# Antibody substitutions at a charged surface of a MaoC family dehydratase

How can an antibody hold a surface where acids, bases and aromatic rings lie close together? Covering a charge costs it water, so it generally needs a polar partner, while nonpolar patches need a close fit. This mostly looped site on a bacterial MaoC family dehydratase posed both problems. All structures and outcomes below are model predictions, untested by experiment.

Target sequence: MDLYAVGDHAEFAKTVTDFDVYGFAGIVGDFYGVHVNEEYAKKTRFERRIAQGALSVGFLATVMGYMAAKAPNPGAVSYRYDITFTAPVYMGDTVTARLVLERKDEERNTCVFAASVTNQDGKVVAQGQTYLKVL

Starting antibody Fv: VH: EVQLVQSGAEVKKPGSSVKVSCKASGGTFGYSAISWVRQAPGQGLEWMGGIDLYTDTTNYAQKFQGRVTITADESTSTAYMELSSLRSEDTAVYYCARRGPNPAGLHIWGQGTLVTVSS VL: NFMLTQPHSVSESPGKTVTISCTRSSGSIGGASVYWYQQRPGSAPTTVIYRNNERPSGVPDRFSGSIDSSSNSASLTISGLKTEDEADYYCQSHDSSTNGLVFGGGTKLTVL

Backbone model:
């Protein structure tokens, strides 16, 4: 717990590609047409294919890994993601997943992070909180 | 192709209100945000506010907070901007613009609506 | 909350190159993509550059955009100037703190 201070932050950024979305679909089975079928997606209010919302949670998990790596043995583990999706993510968008440590619970050995995913325009596409237990 | 068609020019007296409409023709708004931007004679572009149809939220520039109301009727694909307590400095061309993913940014603009505020 | 500052006017001869600057007052210019709009007299603005350096379909490749982190600015460059390029040009970025748009003050381009 002493290695974590309120205000600690990390981020991960990536351009979302067809490979990311189709690969994620293959891993988790989310082949909903708006993600993988451009002709289907054109007829929706999204106008084009969009990434799965859960892919952005995956990018936040990358940053949680950075935070967990700060803990000495036996380490740390994430146990809760509380995320709201606030805009679609399109192929070709560059997103930045960011965590900021907003509070510590010394009694429970937990850290709560403010979570955001923003696109290349600075628009928030996902936001909420993530929770880490220091073992 | 989606086009944005705005309501016609208006002449208003100080202290009154104006409501400008913006209708999507040839499609819908989608989940793209609709922004309202005005331009006074000989002046630059000024963002007034917008409506985000994905989250059903509105945002207003601080300068217009309390005087502007932006709404949308998705069944008619029409957005509205109402500006109250009009003053002579509110004389401007009012644009709606679609902020969206294809291409990104404000890539579809309405033709503009001239609002003249005079006694 | 930040401002975008542009020169009030620039001028250049046909066939030459002009650069219009857009300087951000606080925060990084790279923190939000920069968009450029062209406006001819009596007309609505049209997009000539989006996402810093991309052109919409139909915009000639003599229009280009760039970012300079050291001066905290964006630039619109128009090469091979034509008389039809005479217009007002605006830069714009998103302000995540207000979820709103910030426009530059505009630059009048005169082609002499």
């Amino acid at each position: 717990m002493d290695l974590y201070a309120v205000g600690d932050h990390a981020e991960f950024a990536k351009t979302v590609t067809d490979f990311d979305v189709y690969g994620f679909a293959g891993i988790v089975g989310d082949f909903y047409g708006v993600h993988v079928n451009e002709e289907y997606a054109k007829k929706t209010r999204f106008e084009r294919r969009i990434a799965q919302g859960a892919l952005s949670v995956g990018f936040l998990a990358t940053v949680m890994g950075y935070m967990a790596a700060k803990a000495p043995n036996p380490g740390a583990v994430s146990y809760r993601y509380d995320i709201t999706f606030t805009a679609p993510v399109y192929m070709g968008d560059t997103v930045t997943a960011r965590l900021v440590l907003e509070r510590k619970d010394e009694e429970r050995n937990t850290c709560v992070f403010a979570a955001s995913v923003t696109n290349q325009d600075g628009k928030v596409v996902a936001q909420g909180q993530t929770y880490l237990k220091v073992l | 192709e989606v086009q944005l068609v705005q309501s016609g020019a208006e002449v208003k007296k100080p202290g009154s209100s104006v409501k400008v409409s913006c209708k999507a023709s040839g499609g819908t708004f989608g989940y793209s945000a609709i922004s309202w931007v005005r331009q006074a004679p000989g002046q630059g572009l000024e963002w007034m506010g917008g409506i985000d149809l994905y989250t059903d939220t509105t945002n207003y520039a601080q300068k217009f907070q309390g005087r502007v109301t932006i709404t949308a009727d998705e069944s008619t694909s029409t957005a509205y901007m109402e500006l109250s307590s009009l003053r002579s400095e509110d004389t401007a061309v009012y644009y709606c613009a679609r902020r969206g993913p294809n291409p990104a940014g404000l890539h579809i603009w309405g033709q503009g609506t001239l609002v003249t505020v005079s006694s | 909350n930040f401002m975008l500052t542009q020169p009030h006017s620039v001028s250049e001869s046909p066939g030459k190159t002009v650069t219009i600057s857009c300087t951000r007052s606080s925060g990084s210019i790279g923190g939000a993509s920069v968009y450029w709009y062209q406006q001819r007299p009596g007309s609505a603005p049209t997009t000539v550059i989006y996402r810093n350096n991309e052109r919409p379909s139909g915009v000639p490749d003599r229009f280009s955009g760039s970012i300079d982190s050291s001066s905290n600015s964006a630039s619109l460059t128009i090469s091979g100037l034509k008389t039809e390029d005479e217009a007002d040009y605006y830069c714009q970025s998103h302000d995540s703190s207000t979820n709103g748009l910030v426009f530059g003050g505009g630059t009048k381009l005169t082609v002499l």

Residues are numbered sequentially along each chain, not by an antibody scheme.

## 1. Light-chain H94L

With light-chain H94L, in CDR-L3, predicted affinity rose over the starting design. His94 had hydrogen-bonded to the backbone of target Asp121 and rested against target Asp121 and Lys123. Leucine gave up the bond but kept the packing, while light-chain Ser33 and Ser96 settled against target Asp121 and Gly122, respectively. Nonpolar fit may have mattered more here than the hydrogen bond. This variant became the running best.

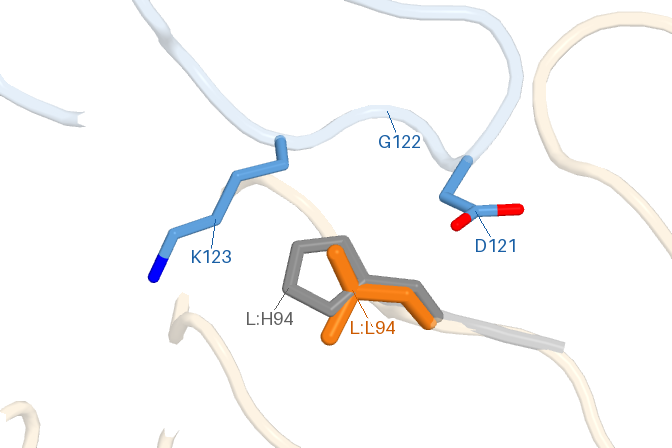
Light-chain H94L beside target Asp121, Gly122 and Lys123, with the old side chain gray, the new one orange and target residues blue. The close-ups each come from a single predicted structure, whose polar contacts are dashed; a bond that most other predictions lack is treated as absent in the text.

## 2. Heavy-chain G30A and R99E, light-chain S96H

This round combined heavy-chain G30A (CDR-H1) and R99E (CDR-H3) with light-chain S96H (CDR-L3), and scored far below the running best. Previously, Gly30 had made a backbone hydrogen bond to target Arg45, Arg99 had formed a salt bridge with target Asp121, and Ser96 had touched target Gly122. The variant could not be placed reliably. Repulsion between the new glutamate and target Asp121 was plausible, but no substitution was isolated, and none was kept.

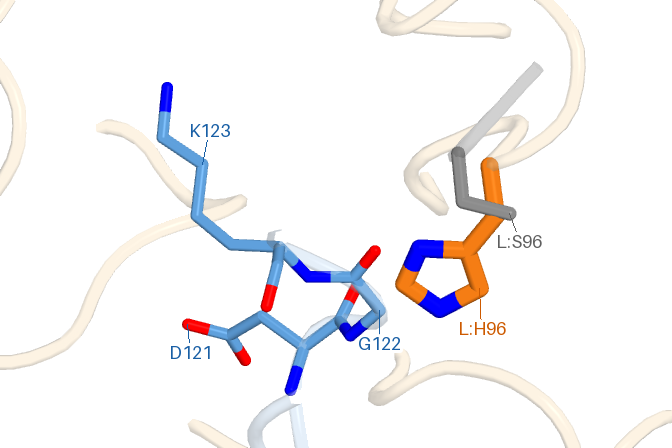
Light-chain S96H, laid onto the earlier design's pose, with target Asp121, Gly122 and Lys123.

## 3. Heavy-chain Y54T

Heavy-chain Y54T, in CDR-H2, made predicted affinity fall steeply. The tyrosine had lain across target Phe46, Thr86, Ala87 and Pro88, a largely nonpolar patch. With threonine, no dependable binding arrangement emerged, probably because its short side chain could not cover what the ring had. Tyrosine stayed.

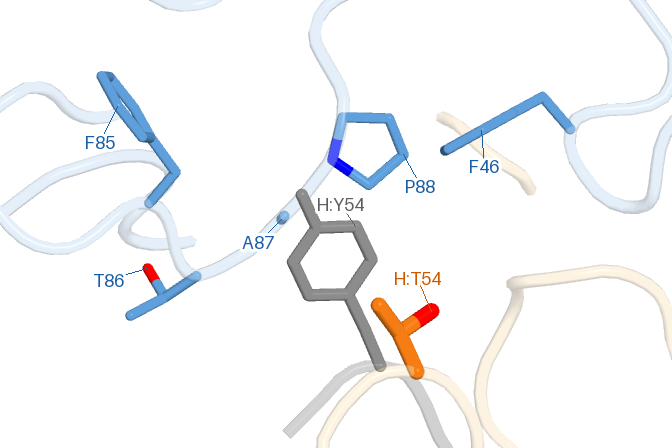
Heavy-chain Y54T, overlaid on the earlier pose, with target Phe46, Phe85, Thr86, Ala87 and Pro88.

## 4. Heavy-chain R98Q

After heavy-chain R98Q, in CDR-H3, the modelled interaction got much weaker. Arg98 had formed a salt bridge with target Glu47, whereas the variant's position on the target was uncertain. Glutamine can donate hydrogen bonds but is shorter and neutral, suggesting that charge or reach was needed. Arginine was retained.

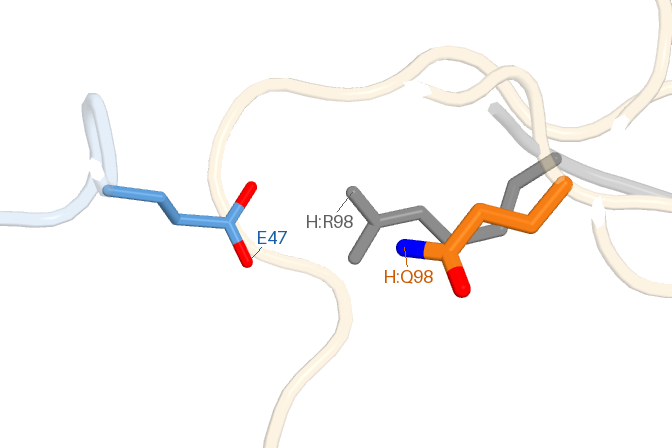
Heavy-chain R98Q, superimposed on the earlier pose, with target Glu47.

## 5. Heavy-chain A33T

Heavy-chain A33T, in CDR-H1, increased predicted affinity. Alanine had made no lasting contact with the target, and threonine only grazed target Lys123. The larger side chain may have steadied its loop, but the contacts did not explain the gain. The substitution joined light-chain H94L in the running best.

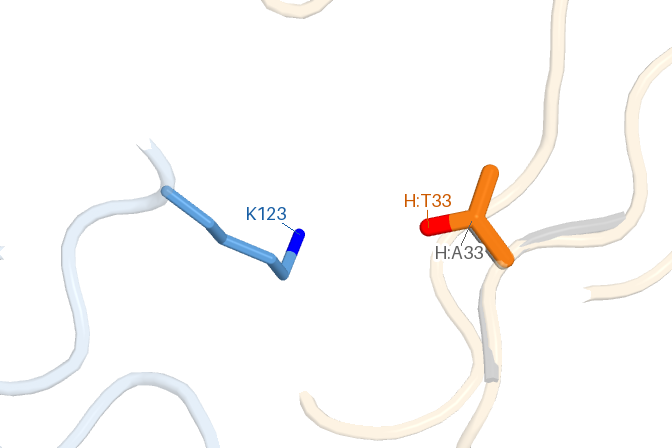
Heavy-chain A33T near target Lys123.

## 6. Heavy-chain R99A

With heavy-chain R99A, predicted affinity decreased sharply. Alanine could not replace the CDR-H3 arginine's salt bridge to target Asp121, and the complex could no longer be modelled with confidence. Unlike round 2, this round isolated the position: removing the arginine side chain was costly even without reversing its charge. The running best was unchanged.

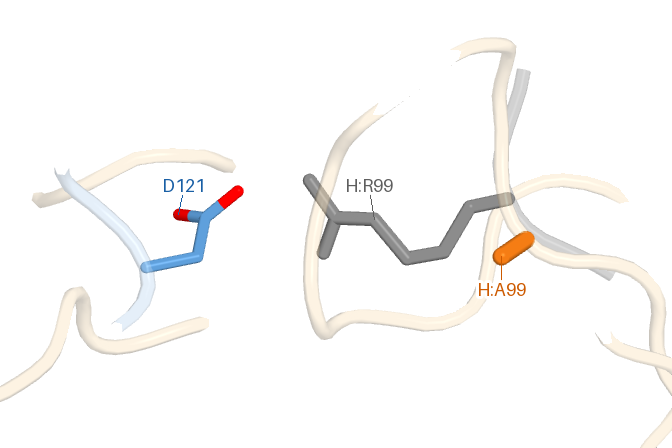
Heavy-chain R99A with target Asp121.

## 7. Heavy-chain G30V

Heavy-chain G30V scored far below the running best. Glycine's backbone hydrogen bond to target Arg45 gave way to valine packing against target Arg45 and Glu47. Heavy-chain Phe29 and Tyr31 gained backbone hydrogen bonds to that arginine, and heavy-chain Pro101 met target Tyr90.

These added contacts did not account for the loss. A branched, nonpolar side chain may have strained CDR-H1 or screened the target's charges from water. Glycine was kept.

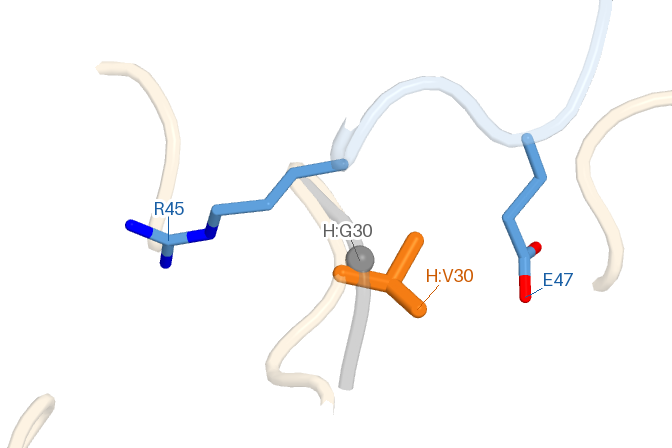
Heavy-chain G30V beside target Arg45 and Glu47.

## 8. Heavy-chain G105K, light-chain G31R and E54K

When heavy-chain G105K (CDR-H3) came together with light-chain G31R (CDR-L1) and E54K (CDR-L2), the modelled interaction got stronger. Neither lysine position engaged the target steadily before or after, and Arg31, like the glycine, only brushed target Gln120 and Gly122. Elsewhere, light-chain Arg51 gained packing against target Gln120 and Asp121, and heavy-chain Pro101 shifted its packing from target Arg48 to Tyr90.

Each substitution made the antibody more positive, which may have suited the site's acidic residues from a distance, but none could be credited individually. All three were carried forward.

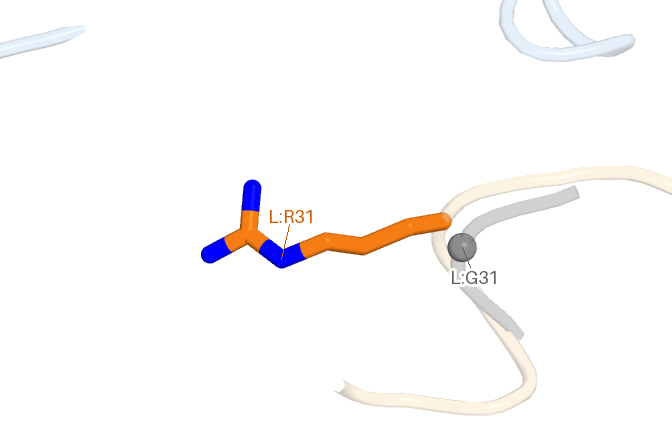
Light-chain G31R, with no target residue close enough to be drawn.

## 9. Heavy-chain G30L

Heavy-chain G30L brought a large fall in predicted affinity. The backbone bond to target Arg45 disappeared, and leucine found no stable contact in exchange. Heavy-chain Asn102 lost its packing against target Arg48, light-chain Arg51 its packing against target Asp121, and light-chain Asn99 its hydrogen bond to target Lys123. Bulk in CDR-H1 thus seemed to disturb other loops too. The substitution was dropped.

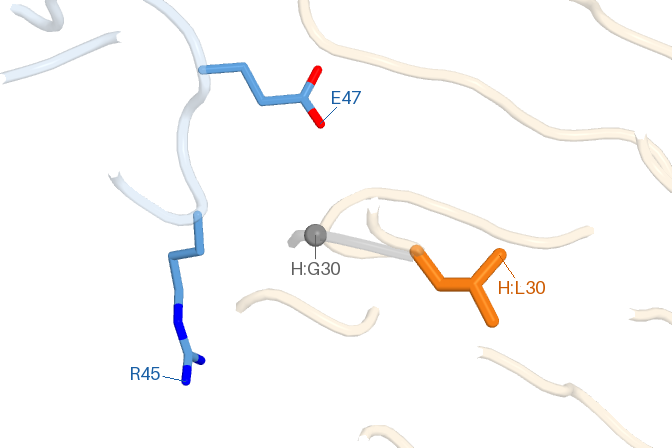
Heavy-chain G30L with target Arg45 and Glu47.

## 10. Heavy-chain Y31F and N102S, light-chain S96W

With heavy-chain Y31F (CDR-H1) and N102S (CDR-H3) plus light-chain S96W (CDR-L3), the modelled interaction got far weaker. Tyr31 had leaned on target Arg45 and Phe46, Asn102 had contacted target Arg48, and Ser96 had hydrogen-bonded to the backbone of target Gly122. No trustworthy placement was found for the variant. Tryptophan might have crowded the serine's space, though the effects could not be separated. None was retained.

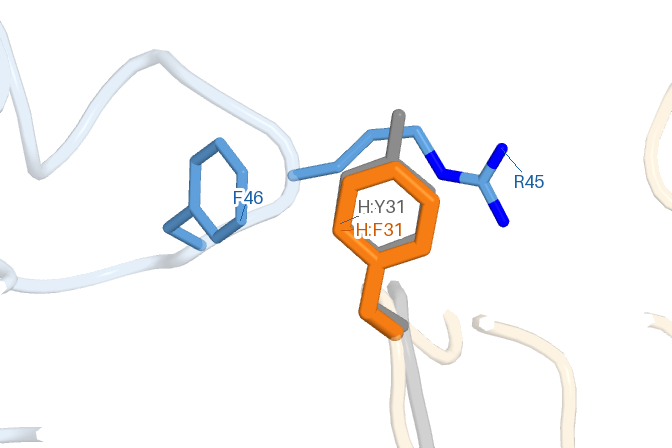
Heavy-chain Y31F with target Arg45 and Phe46.

## 11. Light-chain L94K

Light-chain L94K greatly decreased predicted affinity. In the running best, leucine had nestled against target Gly122 and Lys123, but with lysine the binding geometry was unresolved. Although target Asp121 was nearby, a positive charge may have been repelled by target Lys123 or been costly to bury. Leucine stayed, having outscored both histidine and lysine.

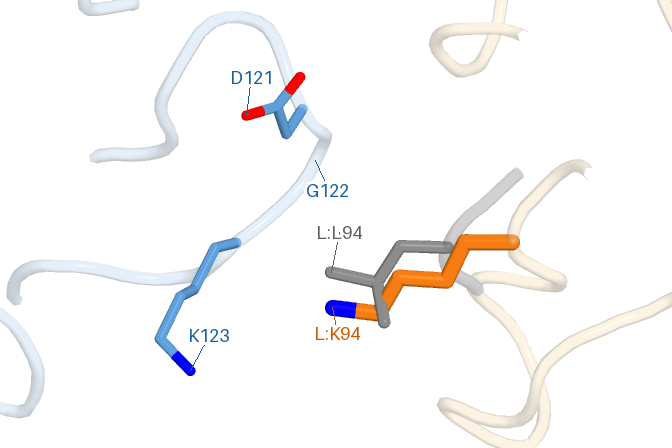
Light-chain L94K beside target Asp121, Gly122 and Lys123.

## 12. Heavy-chain G30Q

With heavy-chain G30Q, predicted affinity fell a long way. Glutamine lay against target Glu47 and hydrogen-bonded to it, and light-chain Leu94 gained contact with target Asp121. However, the backbone bond to target Arg45 was lost, along with the same contacts in other loops as in round 9.

Since polar and nonpolar replacements had fared alike, the position probably needed glycine's small size or backbone freedom. Glycine remained.

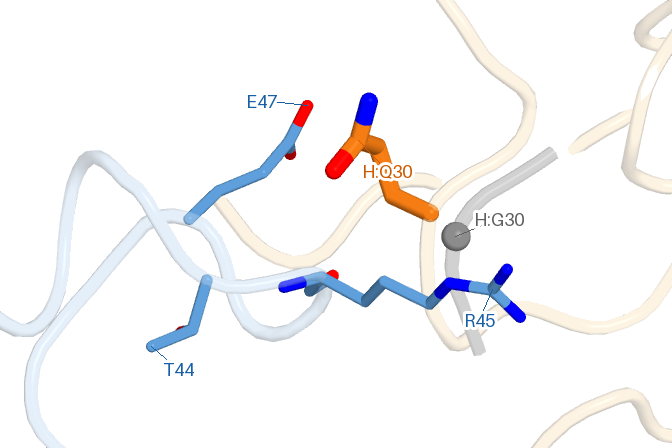
Heavy-chain G30Q with target Thr44, Arg45 and Glu47.

## 13. Heavy-chain Y31F and P103S, light-chain A32P

The combination of heavy-chain Y31F and P103S (CDR-H3) with light-chain A32P (CDR-L1) scored below the running best. Phe31 preserved the packing against target Arg45 and Phe46. Pro103 had skimmed target Arg48, whereas Ser103 hydrogen-bonded to target Asp121. Pro32 pressed against target Asp121 and Gly122, which alanine had scarcely reached.

Heavy-chain Asn102 left target Arg48 for hydrogen bonds to target Asp93 and Asn119. Heavy-chain Ala104 gained packing against target Asp121 as light-chain Arg51 lost it. Removing a proline may have let CDR-H3 rearrange unfavorably, but this was not tested alone. The set was discarded.

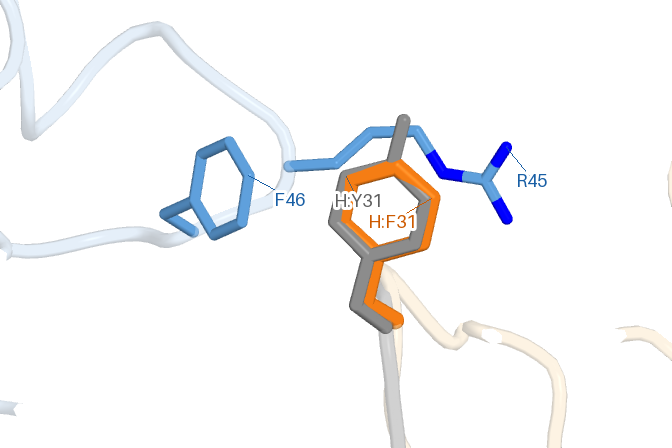
Heavy-chain Y31F near target Arg45 and Phe46.

## 14. Heavy-chain Y31F

On its own, heavy-chain Y31F left predicted affinity about the same. Phenylalanine covered target Arg45 and Phe46 as tyrosine had, and its backbone hydrogen-bonded to that arginine's backbone. Light-chain Leu94 gained contact with target Asp121, while heavy-chain Asn102 lost contact with target Arg48. The hydroxyl appeared dispensable, so the losses in rounds 10 and 13 probably involved the accompanying substitutions. The running best kept tyrosine.

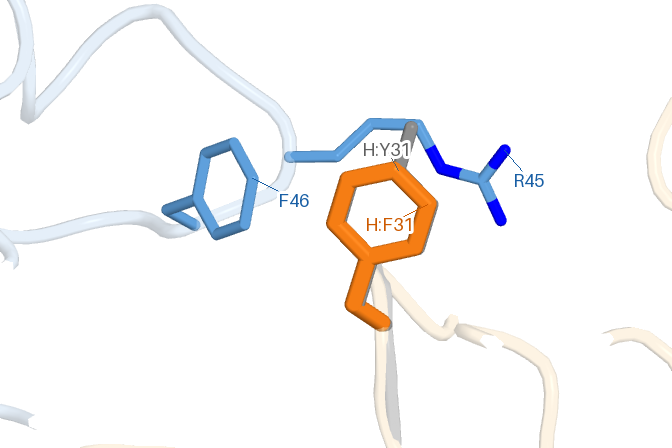
Heavy-chain Y31F beside target Arg45 and Phe46.

## What this target wants from a binder

The overall best was the round 8 design, carrying heavy-chain A33T and G105K with light-chain G31R, E54K and H94L. It scored far above the start, and its interface was predicted with confidence.

Final sequence: VH: EVQLVQSGAEVKKPGSSVKVSCKASGGTFGYSTISWVRQAPGQGLEWMGGIDLYTDTTNYAQKFQGRVTITADESTSTAYMELSSLRSEDTAVYYCARRGPNPAKLHIWGQGTLVTVSS VL: NFMLTQPHSVSESPGKTVTISCTRSSGSIGRASVYWYQQRPGSAPTTVIYRNNKRPSGVPDRFSGSIDSSSNSASLTISGLKTEDEADYYCQSLDSSTNGLVFGGGTKLTVL

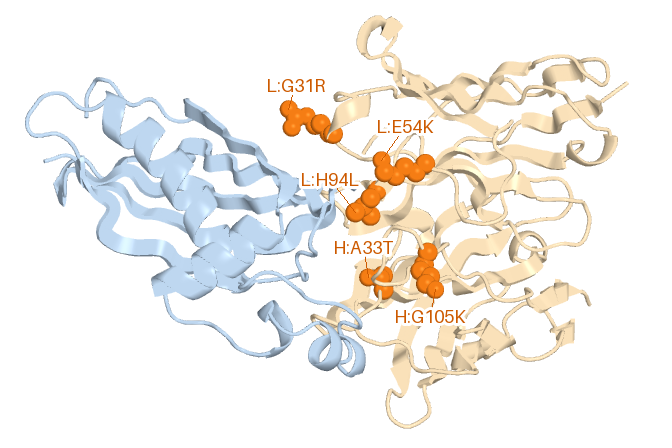
The whole final complex, with the target pale blue, the antibody pale orange and side chains that differ from the start as orange spheres.

On the heavy chain, the predictions favored aromatic cover: Tyr54 over target Phe46 and Thr86 to Pro88, and tyrosine or phenylalanine at position 31 against target Arg45 and Phe46. They also favored glycine at heavy-chain position 30, threonine over alanine at 33, and arginines at 98 and 99. Arg98 paired with target Glu47, and Arg99 paired with target Asp121 when tested, although that bridge was not among the final contacts. Heavy-chain Asp52 and Glu74 formed salt bridges with target Lys123 and Arg45, respectively, but were never varied.

On the light chain, the predictions favored nonpolar leucine at position 94, against target Gly122 and Lys123. Light-chain Ser33, Tyr35 and Arg51, also unvaried, supplied polar partners for target Asp121. Extra positive charge outside the main contacts was favored as a set of substitutions across both chains.

The changes to avoid, by these predictions, were adding a side chain at heavy-chain position 30, shrinking heavy-chain Tyr54, removing heavy-chain Arg98 or Arg99, and placing lysine at light-chain position 94.